# Single substitutions in a minibinder against a BolA family regulator

The surface that the binder covers combines a helical stretch of the target with the exposed edge of a neighbouring β-strand, offering both nonpolar side chains and free backbone groups. The target is a BolA family transcriptional regulator from Zetaproteobacteria, possibly a single domain of it, and the binder has 63 residues.

Target sequence: MEAELVRRRILGVYGDAKVFIEGEGCSLEVRIISDGFTNMPVLNRQKSIMKLFETELASGALHALSIKARTPAEANASVSGLVQLDM

Starting binder sequence: QSEEAFQAFAKQFDNQKLVEEVLSSPKDRKALESIHRSLSENEELVFPKDSPEAPVIRKLFLN

All structures and binding effects described here come from computation, not from measurement.

In the starting model, the binder's F9, Q12, F13, F61 and L62 lie against the target's helical face, while its L45, F47 and K49 form backbone hydrogen bonds with the target's I67, L65 and H63. Each step makes one substitution in the best design so far.

## D28L

Against the starting design, the D28L variant loses on predicted affinity. Neither aspartate nor leucine at this site in the binder's third helix makes steady contact with the target. Elsewhere, the binder's K49 loses its hold on the target's H63 and its F47 leaves the target's L57, while other contacts form. Any effect is presumably indirect, and D28 stays.

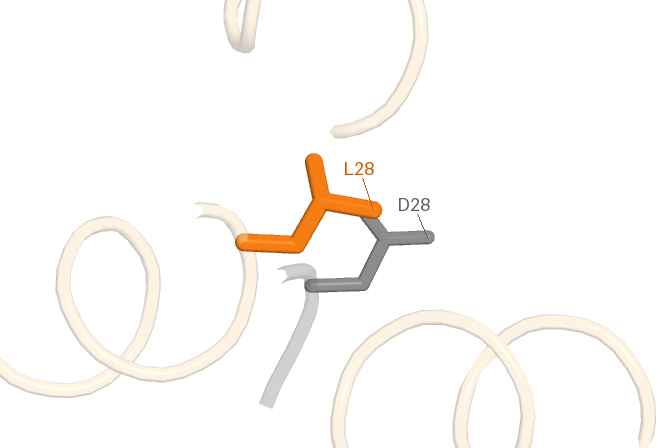
D28L, with no target residue near enough to draw; close-ups show the old side chain in gray, the new in orange and target residues in blue. Only one of the repeated predictions is pictured each time, with dashes for its possible hydrogen bonds; the text goes by what most predictions agree on, which may be fewer bonds.

## F13P

The F13P variant is predicted to perform far worse than the best design so far. The binder's F13 sits in a loop and rests on the target's L43, whereas the proline variant cannot be placed on the target with confidence. Proline removes the aromatic ring and restricts the backbone, and either change could be responsible.

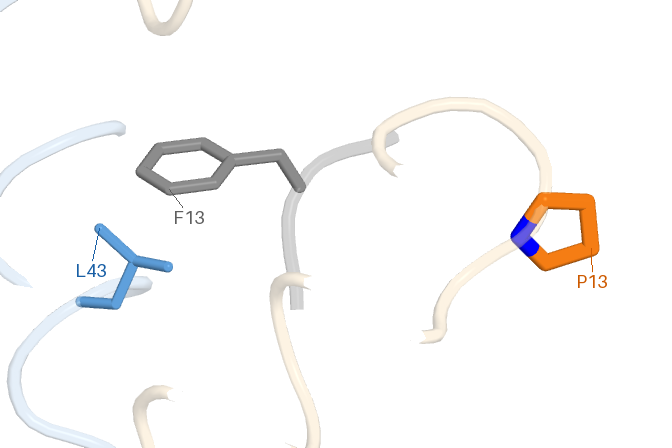
F13P laid onto the earlier design's pose, with the target's L43.

## P48K

P48K is a clear winner for predicted binding, by a large margin, and is carried forward. Proline and lysine alike only graze the target's H63 and A64, so direct contacts do not explain the gain. Position 48 lies in the binder's pairing strand, which may settle better without proline's constraint. Elsewhere, the binder's R58 gains a hydrogen bond to the backbone of the target's L57, and its I57 leaves the target's M50.

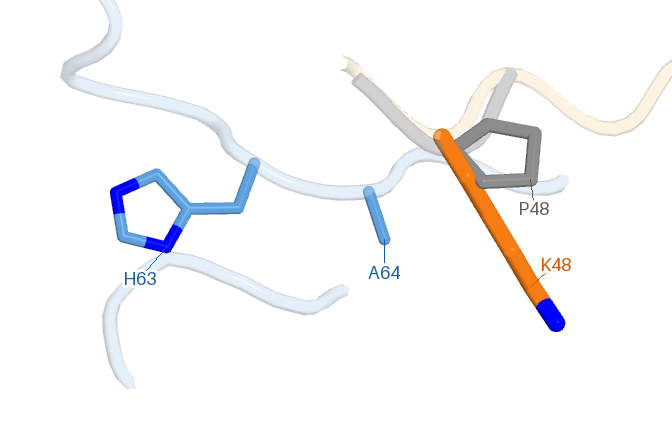
P48K beside the target's H63 and A64.

## E20R

With E20R, predicted binding holds steady. Neither residue at this position in the binder's second helix has a lasting contact with the target, which probably explains why reversing the charge matters so little. E20 is retained.

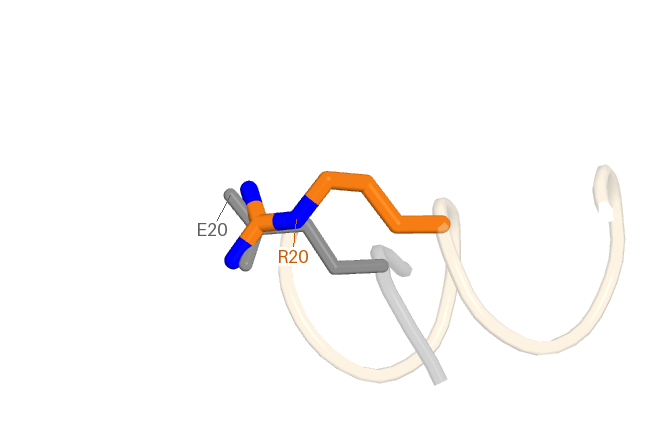
E20R, with no target residue close enough to be drawn.

## D28L with K48 present

On this background, D28L leaves predicted binding essentially unchanged and is not kept. Position 28 again stays clear of the target. The earlier penalty does not recur, suggesting that it was not an intrinsic cost of leucine here.

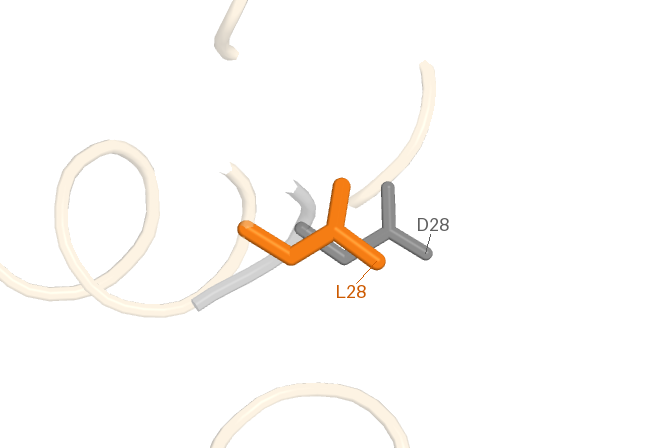
D28L, with no target residue in drawing range.

## L45I

The L45I variant is computed to perform on par with the best design so far. In the binder's strand, isoleucine preserves leucine's packing against the target's Q46 and M50 but loses the backbone hydrogen bond to I67. New contacts from the binder's L39 to the target's L43, and from its I57 and F61 to M50, may compensate. Leucine remains.

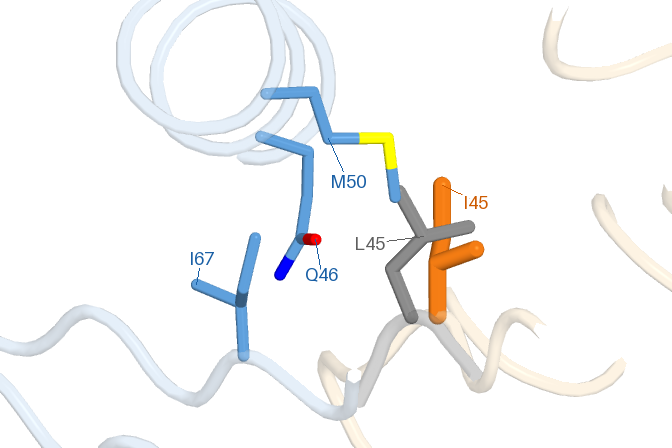
L45I with the target's Q46, M50 and I67.

## L45N

The L45N variant ties on predicted affinity and is also set aside. Asparagine keeps the backbone bond to the target's I67 and the contact with Q46, but gives up M50, while the binder's L62 gains the target's L57. Position 45 thus appears to accept both polar and nonpolar side chains of about this size.

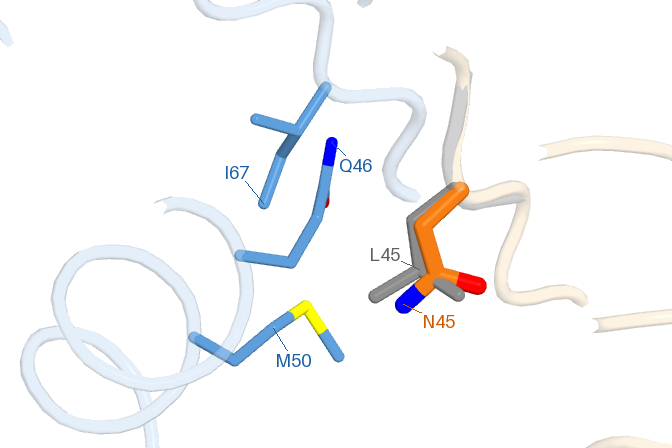
L45N with the target's Q46, M50 and I67.

## F13I

The F13I variant is expected to bind worse than the best design so far. Isoleucine hardly reaches the target's L43, on which phenylalanine rests. The binder's F61 also loses the target's Q46, although its L62 gains L57. A shorter, branched side chain seems a poor replacement for the broad ring.

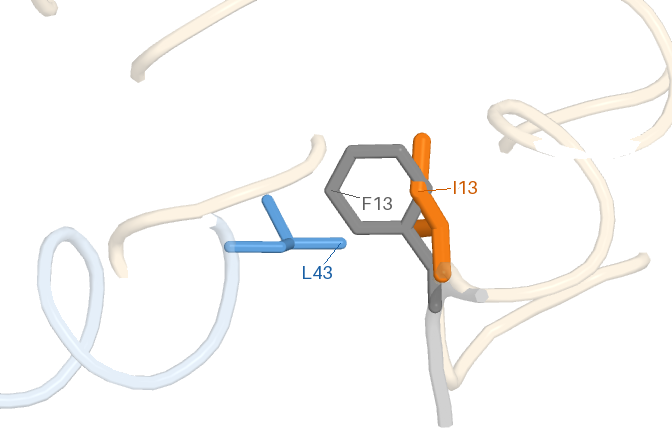
F13I next to the target's L43.

## E43G

E43G is a winner for predicted binding and joins K48 in the design. The glutamate, in a binder loop, forms a salt bridge with the target's R70, whereas glycine merely brushes Q46 and I67 through R70. The binder's adjacent N42 now makes a backbone hydrogen bond to R70. Glycine's flexibility plausibly permits this arrangement, which may be worth more than an exposed ion pair.

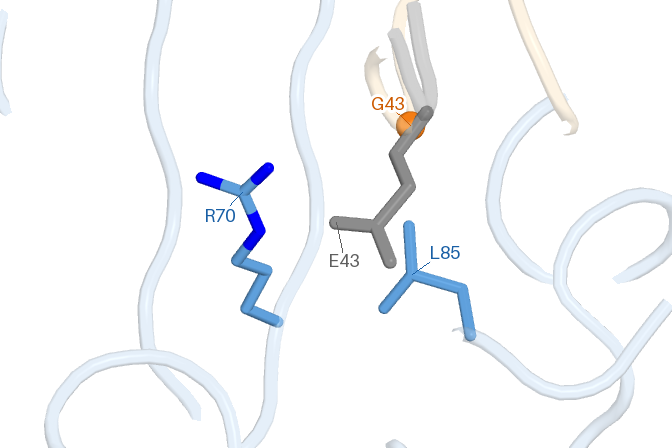
E43G with the target's R70 and L85.

## F13V

With F13V, predicted binding weakens sharply. Valine makes only glancing contact with the target's L43, and the binder's F61 again loses the target's Q46. The binder's F9 comes to rest on L43 but apparently cannot stand in for F13, which is retained.

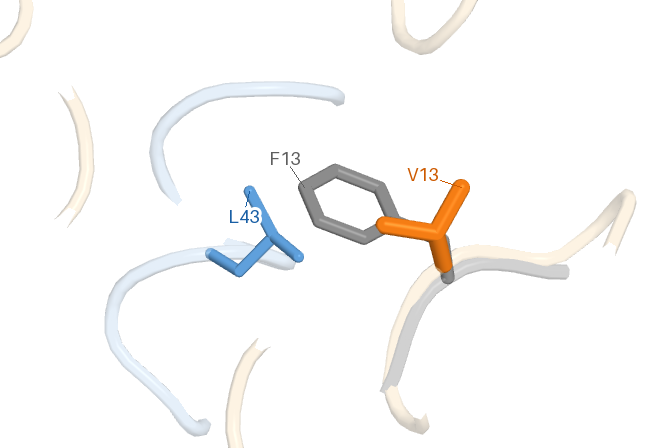
F13V next to the target's L43.

## K30R

K30R leaves modelled binding about where it was and is not adopted. The exchange preserves a positive charge in the binder's third helix, where neither side chain steadily engages the target.

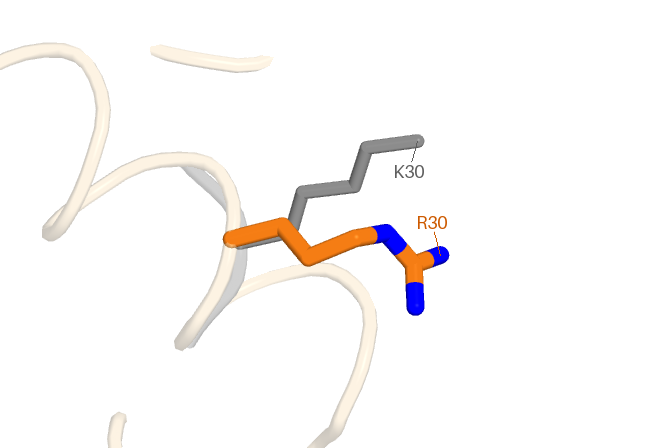
K30R, with no target residue near enough to appear.

## D14P

In the predictions, the D14P variant performs on par with the best design so far. The binder's loop residue D14 forms a salt bridge with the target's K47, which proline scarcely touches. The binder's F47 meanwhile gains the target's H63. The salt bridge therefore looks dispensable, perhaps because water competes for both charges, but with no gain D14 stays.

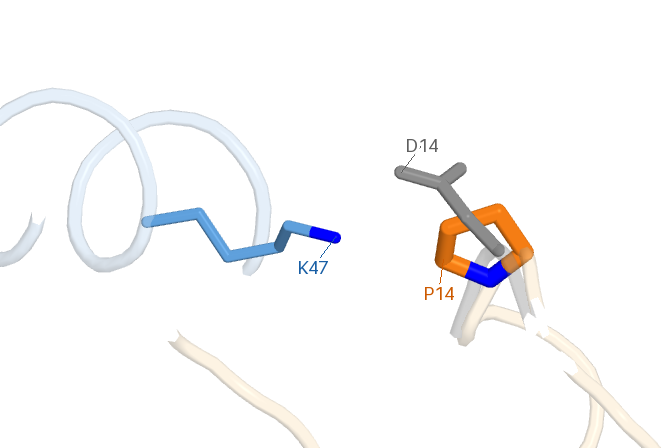
D14P beside the target's K47.

## R58M

The R58M variant wins on predicted affinity and becomes the best design so far. By this stage the arginine, in the binder's fourth helix, has only marginal contact with the target's L57. Methionine settles against both L57 and A58, and the binder's F47 gains the target's H63. An uncharged, flexible side chain probably suits this nonpolar patch better.

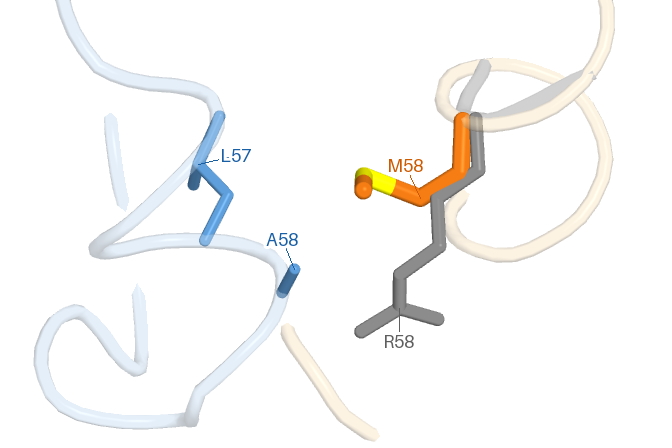
R58M against the target's L57 and A58.

## F47K

The F47K variant is predicted to perform worse than the best design so far. Lysine in the binder's strand keeps the backbone bond to the target's L65 and the contact with L57, but loses phenylalanine's packing on H63. The likely costs are the missing ring and a charge placed near nonpolar residues, so F47 stays.

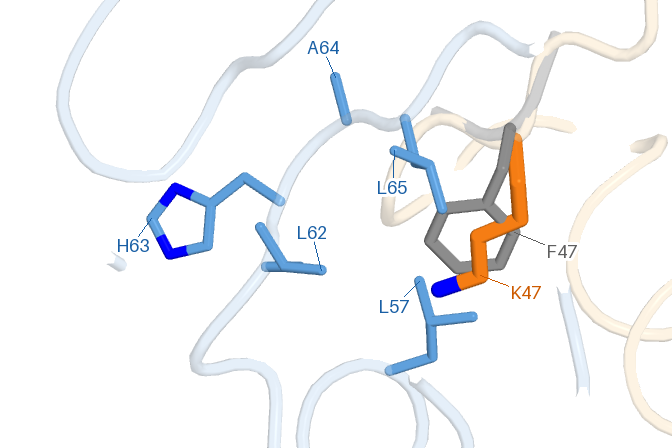
F47K among the target's L57, L62, H63, A64 and L65.

## F61H

F61H is a loser for predicted binding. From the binder's fourth helix, phenylalanine spans the target's L43, Q46 and K47, whereas histidine retains only K47. The smaller, more polar ring seems to cover this face poorly, and a new contact between the binder's L45 and the target's I67 does not make up for it. F61 is kept.

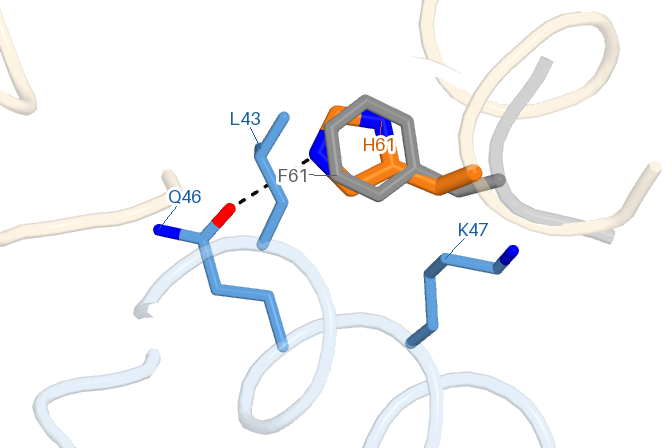
F61H with the target's L43, Q46 and K47.

## F13L

With F13L, computed binding weakens greatly. Leucine still lies against the target's L43, so that contact alone is not enough. The binder's S40 loses the target's M87, and its F61 loses Q46, as it does with isoleucine and valine at position 13. This recurring loss suggests that the F13 ring also helps to position neighbouring parts of the binder.

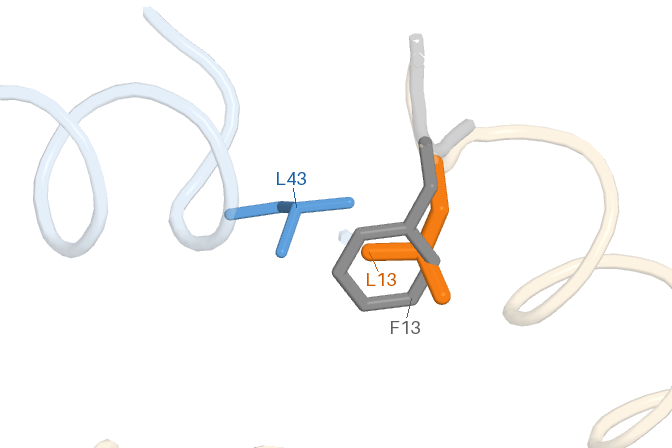
F13L next to the target's L43.

## M58L

M58L leaves predicted binding roughly unchanged. Leucine keeps methionine's contact with the target's L57 but not with A58, suggesting that nonpolar cover of L57 matters more. Methionine is retained.

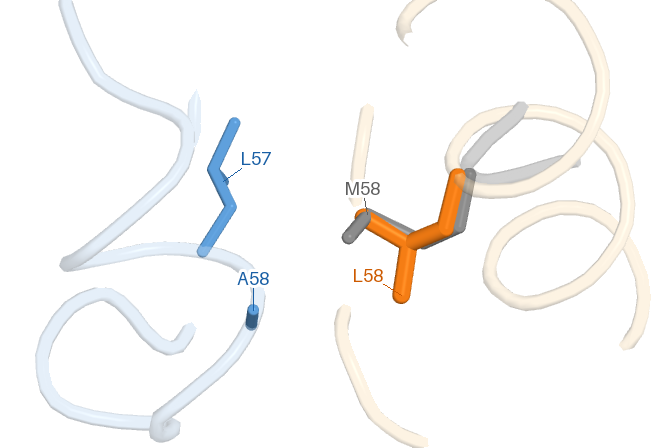
M58L with the target's L57 and A58.

## P48K+E43G+R58M

The best design overall carries P48K+E43G+R58M. It is predicted to bind far better than the starting design, and its interface is modelled with confidence.

Final binder sequence: QSEEAFQAFAKQFDNQKLVEEVLSSPKDRKALESIHRSLSENGELVFKKDSPEAPVIMKLFLN

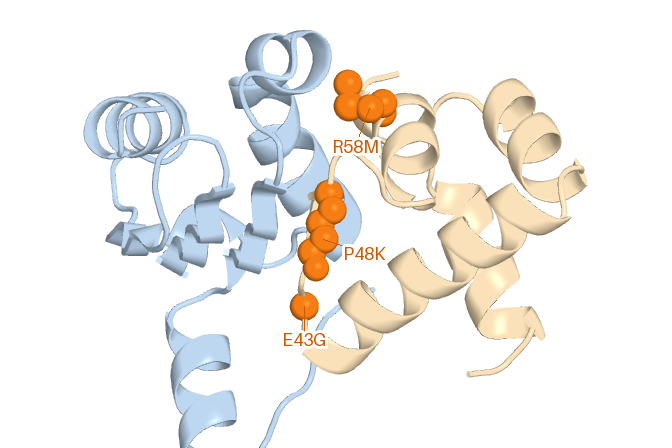
The final complex, with the target in pale blue, the binder in pale orange and the side chains that differ from the start as orange spheres.

## What this target wants from a binder

On the target's helical face, the predictions favor large nonpolar side chains: phenylalanine at binder position 13 against L43, phenylalanine at 61 across L43, Q46 and K47, and methionine or leucine at 58 against L57. The binder's L62 covers the target's M50, K51 and E54, though no substitution tests it.

Along the target's strand edge, they favor backbone pairing, with phenylalanine at binder position 47, lysine over proline at 48, and glycine over glutamate at 43. Position 45 accepts leucine, isoleucine or asparagine. Neither starting salt bridge appears essential, and the substitutions at the non-contacting positions 20, 28 and 30 bring no predicted gain.

The choices to avoid are lysine at binder position 47, histidine at 61 and, above all, proline or an aliphatic residue in place of F13.